The target was an exo-alpha-sialidase from Bacteroidales.

Target sequence: MPTMVSSGRELICISQKDAHHLDYSTNDGRTWTPRYANSSYGTFLDLLYYGQELLAITSKGLYYSTNDGRTWTPRFTGTTYGDFLTLVNGGKELLAQTSKGLYYSTNEGRTWIKRP

Starting antibody Fv, with VH and VL each numbered sequentially: VH: QVQLVQSGAEVKKPGSSVKVSCKASGGNFRKYAIGWVRQAPGQGLEWMGVIITVFRSADYPQRFQGRVTITADESTATAYMELRSLRSDDTAVYYCARENLSSSRGSNKFYWGQGTLVTVSS VL: DIQMTQSPSSLSASVGDRVTITCRASDMIGNYLNWYQHKPGEAPKLLIYSARRLETGVPSRFSGSGSGTDFTLTINNLQPEDFATYYCQQFYDLLSSFGGGTKVEIK

Backbone model:
């Protein structure tokens, strides 16, 4: 199953056909329509709704969208924390598994602290 | 949809340990948080700890530090809670509870196992 | 640790009554609050999630309100099956905590 998230009205997934793309569904995944069909941000690896934003790990870094994946803005694209692998919603903290270990953020992924 | 099935009731002696299992079927086990909760007779609900399954990272309230170990096995989609140095006041029903951390807007529900009675007596 | 102060600890009411139960958090928890009904011999049953959202299959006589630190569970038109203990739960931290519970007894 592809990585999939819900906006409440829609399911949004990383396209099974091309991981540079996102698709959405308004009928519980029965049919899918392109949401993002560009290659500007590399391949999508993970998606997560956190607070008011849709976050994505891509091959080019951590990005966010305020319009359900239609457009994307860099959140963090450096190498300080290693490669981001998985995002989970920790409630008051955003949590990430990276190639360098487990990290948390209290500011929506702008900066990260390594867990001991 | 998601079912949490716990291991059966146990009778233990003081000073021993108990390990309760919680098998989660359905969903994406990798992005779960599995918490453990107990209720002793006449008492309220009490959190014992939590694990983020993909990270295998567990956290515990101070009163359980050093006595509780929570683990997860992704290959069997099973979480475990081990309570050591059992005392008679550890007699309780133990529940596992699951939160999905893959997140969708506004949907932070918990799903519960059926409970496991642990009786500590000589 | 975030402490949840729940009141009252118990109450008695008649069928048809409106009852209210409150929880106060020691820190801002936004809408990261659930309400549960708990009967002896059963797992806790989710009633309200995200402070105000009614769980599927739960009667509309249950409602939740509040945000931040102060939260209320309301039961309108109390029914015999509503005799139970009710708990609030914060999950703003992954390491969660419960209120002390409110035992609702029918006169």
């Amino acid at each position: 199953m592809p990585t999939m998230v819900s906006s409440g009205r829609e399911l949004i997934c990383i396209s099974q056909k091309d991981a540079h793309h996102l698709d959405y569904s308004t009928n519980d995944g029965r049919t899918w329509t392109p949401r993002y069909a560009n290659s500007s941000y590399g391949t999508f690896l993970d998606l997560l709704y956190y607070g008011q934003e849709l976050l994505a790990i891509t091959s080019k870094g951590l990005y966010y969208s305020t319009n359900d994946g239609r457009t994307w803005t860099p959140r963090f694209t450096g190498t300080t924390y290693g490669d981001f692998l998985t995002l989970v919603n920790g409630g008051k903290e955003l949590l990430a598994q990276t190639s360098k270990g487990l990290y948390y953020s209290t500011n929506e992924g702008r900066t990260w602290i390594k867990r001991p | 949809q998601v079912q949490l099935v716990q291991s059966g009731a146990e009778v233990k002696k003081p000073g021993s340990s108990v390990k309760v299992s919680c098998k989660a079927s359905g969903g994406n086990f990798r992005k779960y948080a599995i918490g453990w909760v107990r209720q002793a007779p006449g008492q309220g609900l009490e959190w014992m700890g939590v694990i983020i399954t993909v990270f295998r990272s567990a956290d515990y309230p101070q009163r359980f530090q050093g006595r509780v170990t929570i683990t997860a096995d992704e290959s069997t989609a099973t979480a475990y809670m081990e309570l050591r140095s059992l005392r008679s006041d550890d007699t309780a029903v133990y529940y596992c509870a699951r939160e999905n951390l893959s997140s969708s807007r506004g949907s932070n529900k918990f799903y519960w196992g059926q409970g496991t009675l642990v009786t500590v007596s000589s | 640790d975030i402490q949840m102060t729940q009141s009252p600890s118990s109450l008695s009411a008649s069928v048809g009554d409106r009852v209210t139960i409150t929880c106060r958090a020691s820190d801002m928890i936004g809408n990261y609050l659930n309400w549960y009904q708990h009967k002896p011999g059963e797992a806790p049953k989710l009633l309200i999630y995200s402070a105000r959202r009614l769980e599927t299959g739960v009667p509309s006589r249950f409602s939740g309100s509040g945000s931040g630190t102060d939260f209320t569970l309301t039961i309108n038109n109390l029914q015999p099956e509503d005799f139970a203990t009710y708990y609030c739960q914060q999950f703003y931290d992954l390491l969660s905590s419960f209120g002390g519970g409110t035992k609702v007894e029918i006169k």

All structures and effects described here were model predictions, and none was tested experimentally.

The first variant combined VH S57L and VH S103N. Ser57 had grazed target Leu102, while Ser103 had rested against target Asn89 and hydrogen-bonded to it. There was reason to expect stronger binding from the pair. Asn103 bonded instead to the backbone of target Ser6, VH Ser102 gained a backbone hydrogen bond with target Tyr49, and Leu57 only brushed target Leu102 and Arg115. Better anchoring of CDR-H3 was a plausible cause, although neither substitution was tried alone. This variant became the parent.

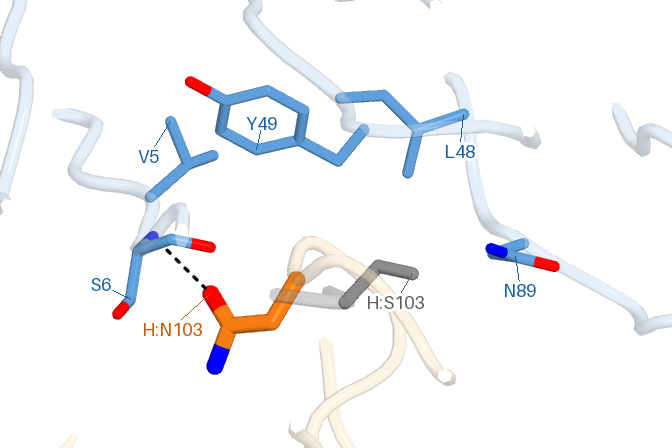
VH S103N, with the old side chain gray, the new one orange and target residues, including Ser6, Tyr49 and Asn89, blue. In every panel, a dashed line is a polar contact in that particular model; the discussion ignores those that don't recur across predictions.

Next came VH S104W with VL Y92W. In the parent, VH Ser104 had just reached target Tyr49, and VL Tyr92 had lain against target Lys92. Predicted affinity flag for the pair: FLAT. Trp104 packed against target Tyr49 and Gly51, and Trp92 kept the contact with Lys92. Extra aromatic surface apparently offered little at these sites, and the parent was retained.

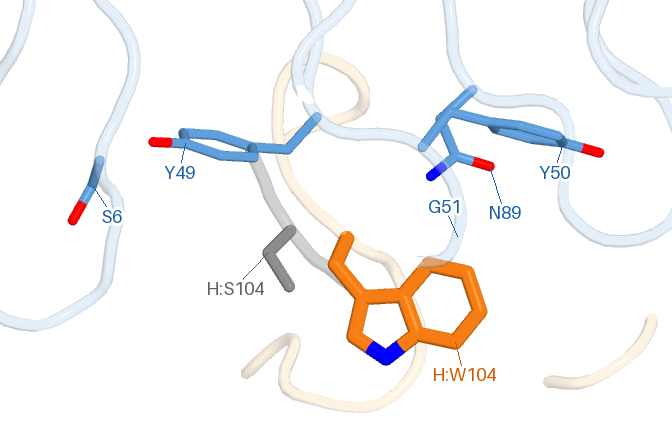
VH S104W beside target Tyr49, Tyr50 and Gly51.

VH S104R replaced the same CDR-H3 serine, with its marginal contact to target Tyr49. The thing to know about S104R was that it strengthened the predicted interaction. Arg104 formed a salt bridge with target Asp68, hydrogen-bonded to the backbones of target Ser6 and Ser7, and lay along Ser7 and Tyr49. A long side chain with a positive tip probably suited this spot because it could both pack and reach the carboxylate, whereas tryptophan had added only packing. The substitution was carried forward.

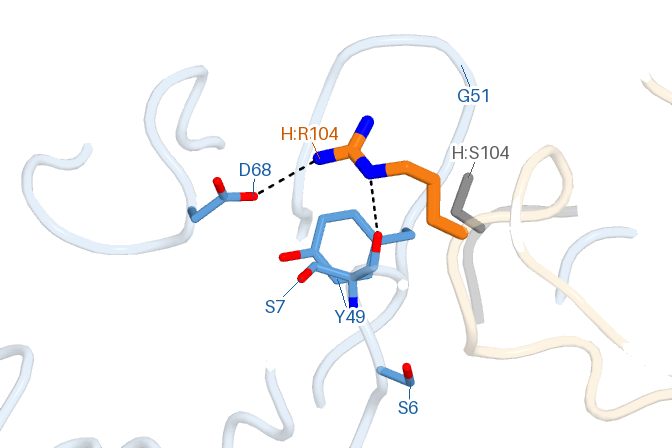
VH S104R among target Ser6, Ser7, Tyr49 and Asp68.

VL D93S changed a CDR-L3 aspartate that had formed a salt bridge with target Lys92. Upon this substitution, the complex was predicted to form as readily as before. Ser93 made no lasting target contact. The bridge therefore seemed to be worth little, as is common when water competes for both charges. Asp93 stayed.

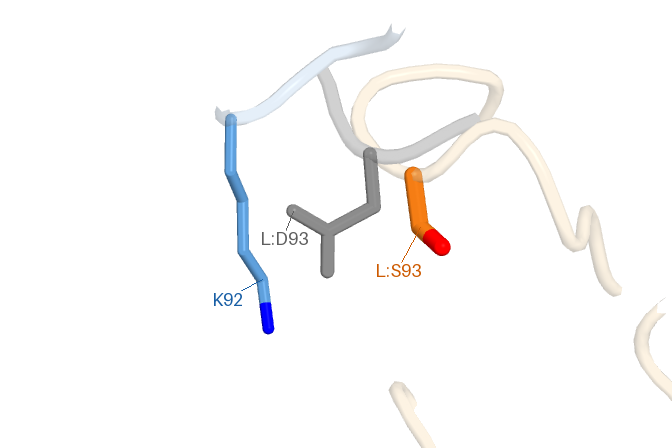
VL D93S and target Lys92.

VH R105L exchanged a CDR-H3 arginine that, in the parent, only skimmed target Asn89. The model gave reason to expect weaker binding. Leu105 found no steady partner, and elsewhere VH Ser107 gained a hydrogen bond to target Ser6 while VH Arg30 lost one to target Thr86. The arginine may have mattered indirectly, through its charge or the shape of the loop. The variant was dropped.

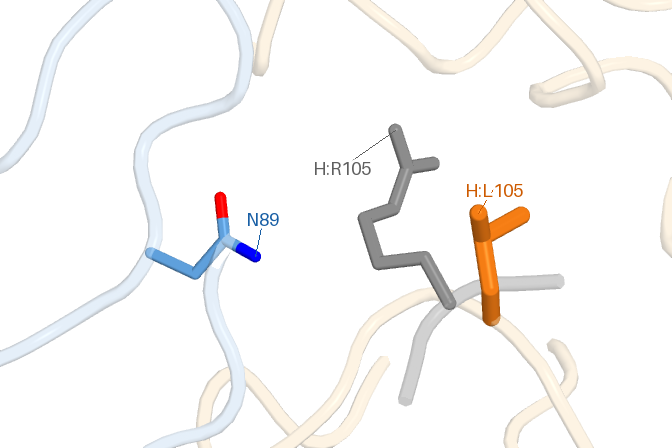
VH R105L and target Asn89.

VH S107D placed an acid where serine had lightly touched target Ser7 and Gly8. Predicted affinity flag for S107D: FLAT. Asp107 did not engage the target. VH Arg104 lost its Asp68 salt bridge, Ser6 backbone bond and Ser7 packing, but bonded to the backbone of target Gly51, and the VH Asn103 backbone bonded to target Asn89. These gains may have offset the losses. The parent was unchanged.

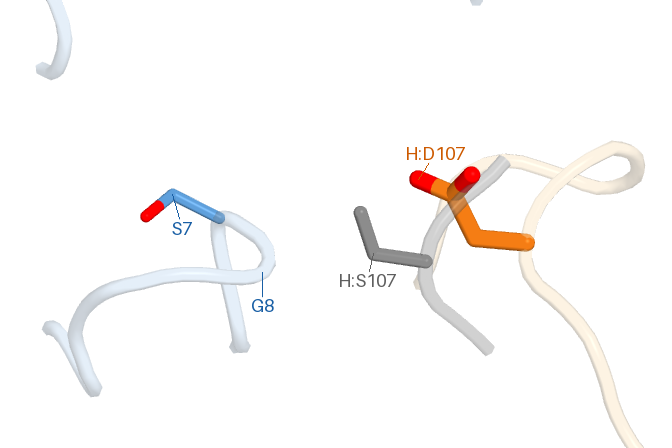
VH S107D with target Ser7 and Gly8.

VH N103S and VH G106D were made together. Asn103 had packed against target Ser6 and bonded to its backbone, while Gly106 had no stable target contact. The main point about this pair was that it weakened the modelled interaction. Ser103 preserved both Ser6 contacts and Asp106 made none, so the contacts did not explain the decline. Losing a flexible glycine or adding negative charge might have disturbed the loop. Neither substitution was kept.

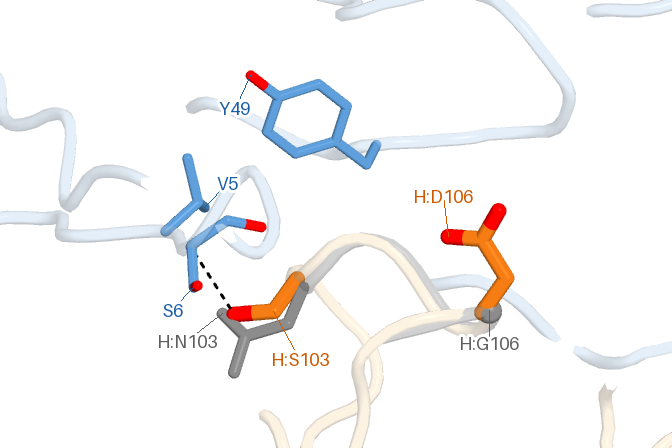
VH N103S and G106D with target Val5, Ser6 and Tyr49.

VH E99R in CDR-H3 was paired with VL R53T in CDR-L2. Neither original residue had touched the target consistently. Upon these substitutions, the complex was predicted to form more readily. Arg99 grazed target Asn89, VL Thr53 stayed out of contact, and VH Ser102 gained packing against target Leu48. An indirect effect on loop position or charge balance seemed likely, but it could not be assigned to either change. Both entered the parent.

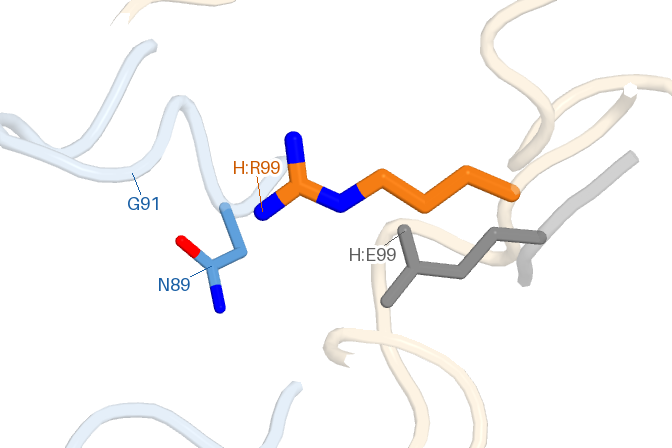
VH E99R near target Asn89 and Gly91.

Another variant joined VH S102R to VL L94V. Ser102 had contacted target Leu48 and shared a backbone hydrogen bond with target Tyr49, and Leu94 had rested on target Gly90. Weaker binding was to be expected from this combination. Arg102 kept the serine's contacts, bridged to target Asp46 and bonded to the backbone of target Leu47, while Val94 added a backbone bond with Gly90. However, VH Lys31 lost its own Asp46 salt bridge and its bond to the backbone of target Leu87. The arginine may have displaced a better-placed lysine, though the valine's part was not isolated. The parent stood.

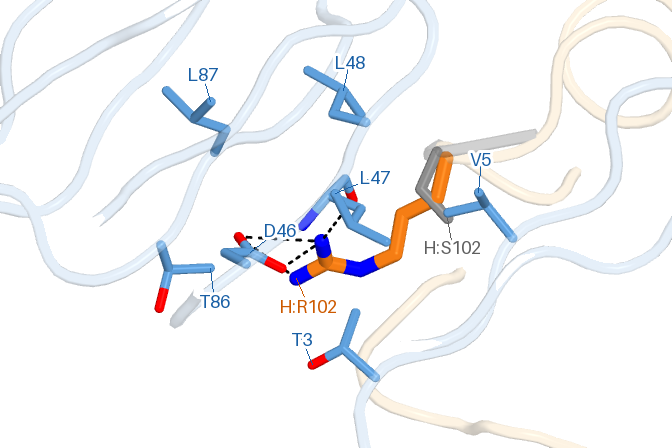
VH S102R with target Asp46, Leu47, Leu48 and Leu87.

VH L57S and VH R104S restored two starting serines. Leu57 had brushed target Leu102 and Arg115, and Arg104 had engaged target Ser6, Ser7, Tyr49 and Asp68. Predicted affinity flag for the double reversion: DOWN, by a wide margin. Ser57 had no steady contact and Ser104 scarcely reached Tyr49. VH Ser102 lost its hold on target Leu48 and Tyr49, although VH Lys31 gained packing against target Thr86. Given the earlier result for S104R alone, losing the arginine probably explained much of the fall. Both reversions were discarded.

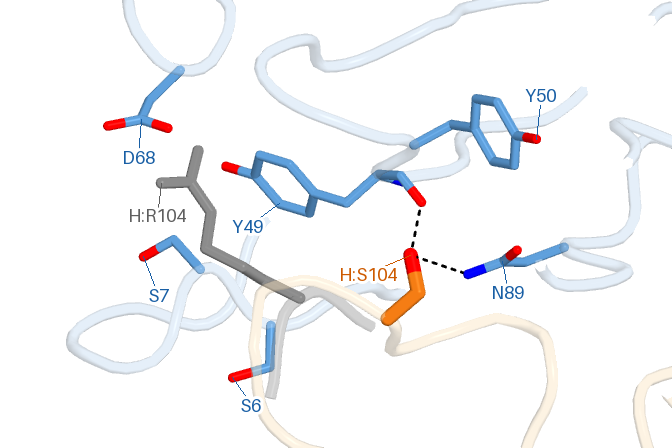
VH R104S among target Ser6, Ser7, Tyr49 and Asp68.

VH R104I put a branched hydrocarbon in place of the arginine that had bridged to target Asp68 and contacted target Ser6, Ser7 and Tyr49. The thing to note about R104I was that it greatly weakened the computed interaction. Ile104 settled against target Met4 in a shifted pose, and VH Ser102 and Asn103 lost their hydrogen bonds to the target. New contacts, including a salt bridge from VH Arg105 to target Asp28, did not compensate. This suggested that the polar contacts of Arg104 held the loop in register, and it remained in the parent.

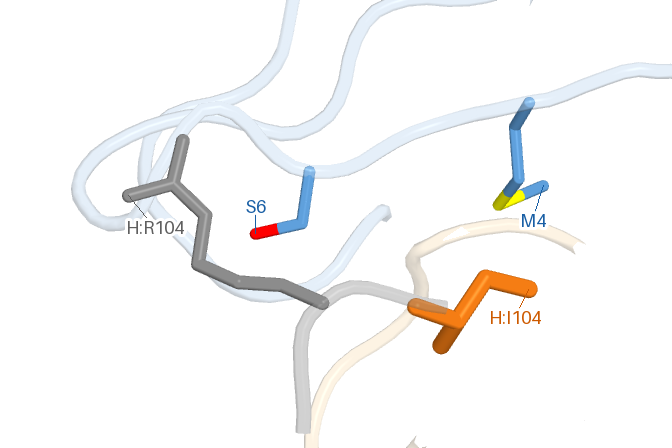
VH R104I near target Met4 and Ser6, with the old binder laid onto the new pose.

VH T53V was combined with VL Y32K. Thr53, in CDR-H2, had made no regular target contact, whereas Tyr32, in CDR-L1, had packed against target Gly91 and bonded to its backbone. Upon the double substitution, the modelled complex formed more readily. Neither new residue held a target contact, but VH Lys31 gained packing against target Val88. The contacts left the improvement largely unexplained, and the two effects could not be separated. Both substitutions were carried forward.

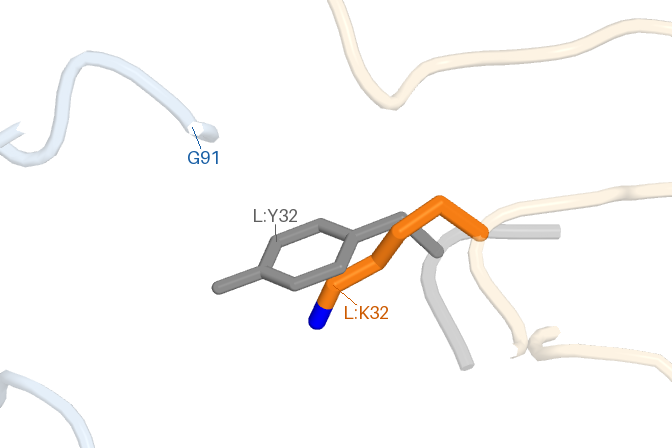
VL Y32K and target Gly91.

VH F55W came with VH N103A. Phe55, in CDR-H2, had sat among target Thr86, Val88, Leu95, Ala96, Gln97 and Leu102, and Asn103 had bonded to the backbone of target Ser6. There was reason to expect far weaker binding. Trp55 kept the packing and added hydrogen bonds to Thr86 and Gln97, although VH Val54 lost contact with Thr86. Ala103 only grazed target Tyr49 and Asn89, and the backbone bonds from VH Ser102 to Tyr49 and VH Arg104 to Ser6 disappeared. Removing a polar side chain may have loosened CDR-H3, but a cost from the larger ring could not be excluded. The parent was retained.

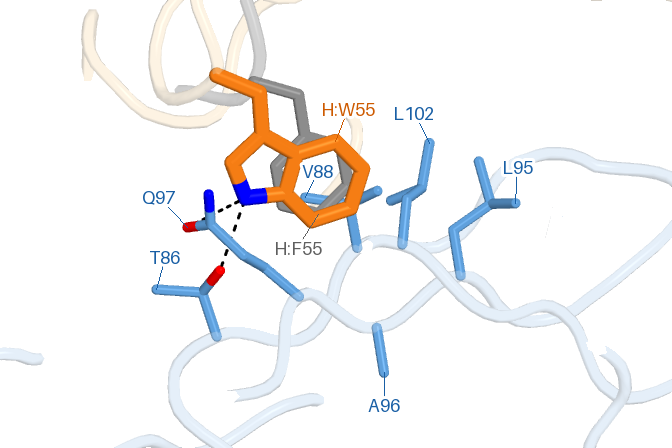
VH F55W among target Thr86, Val88, Leu95, Ala96, Gln97 and Leu102.

VH I52V shortened a CDR-H2 residue that had lightly touched target Val88 and Leu95. Predicted affinity flag for I52V: FLAT. Val52 still brushed Val88, while VH Leu57 packed against target Leu102 and VL Asp93 against target Lys92. The missing methyl group seemed dispensable at such a marginal contact. Ile52 stayed.

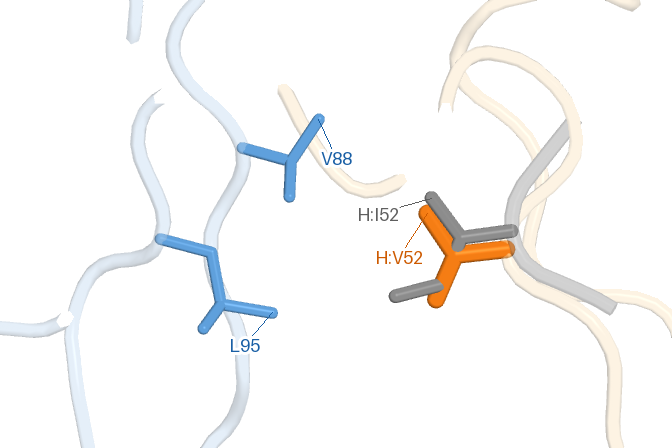
VH I52V with target Val88 and Leu95.

VH R30F was paired with VH N103A. Arg30, in CDR-H1, had skimmed target Thr86, and Asn103 had packed against target Ser6 and bonded to its backbone. What mattered about this pair was that it sharply weakened the predicted interaction. Phe30 lay against target Met1, and Ala103 had no steady contact. VH Ser102 and Arg104 again lost their backbone bonds, and Arg104 also left target Ser7. The similar damage in both Ala103 variants pointed to a need for hydrogen bonding there, although N103A was never tried alone. The variant was set aside.

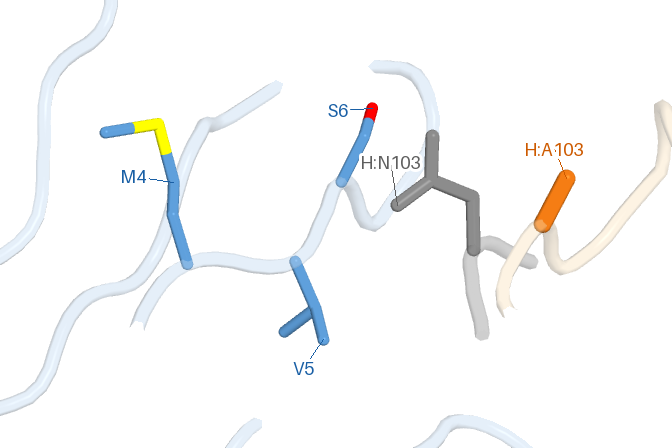
VH N103A with target Met4, Val5 and Ser6.

The best design carried VH T53V, S57L, E99R, S103N and S104R with VL Y32K and R53T. It was predicted to bind far better than the start, and its interface was modelled with confidence.

Final sequence: VH: QVQLVQSGAEVKKPGSSVKVSCKASGGNFRKYAIGWVRQAPGQGLEWMGVIIVVFRLADYPQRFQGRVTITADESTATAYMELRSLRSDDTAVYYCARRNLSNRRGSNKFYWGQGTLVTVSS VL: DIQMTQSPSSLSASVGDRVTITCRASDMIGNKLNWYQHKPGEAPKLLIYSARTLETGVPSRFSGSGSGTDFTLTINNLQPEDFATYYCQQFYDLLSSFGGGTKVEIK

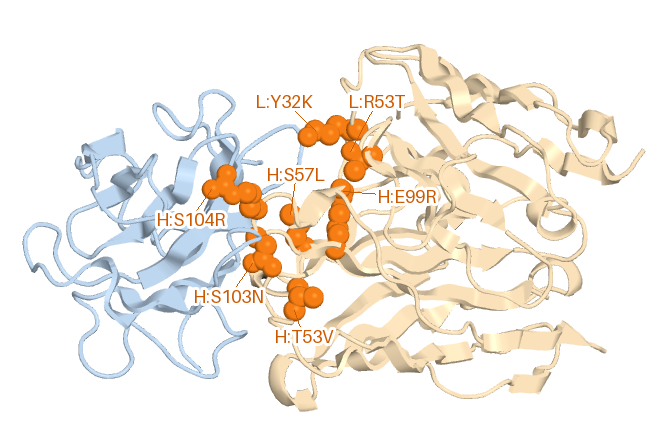
The final complex, with the target pale blue, the binder pale orange and side chains that differ from the start as orange spheres.

Overall, the predictions favored a CDR-H3 loop fastened by backbone hydrogen bonds from VH Leu101, Ser102 and Arg104 to target Asn89, Tyr49 and Ser6, respectively. The clearest preference was for arginine at VH 104, reaching target Asp68, apparently supported by a hydrogen-bonding side chain such as asparagine at VH 103. The favored interface also kept aromatic VH Phe55 on the largely hydrophobic patch around target Val88 and Leu95, and positive VH Lys31 at target Asp46. The VL contacts with target Lys92 appeared more tolerant. The changes to avoid were isoleucine or serine at VH 104 and leucine at VH 105, and, on evidence from paired substitutions only, alanine at VH 103, aspartate at VH 106 and a competing arginine at VH 102.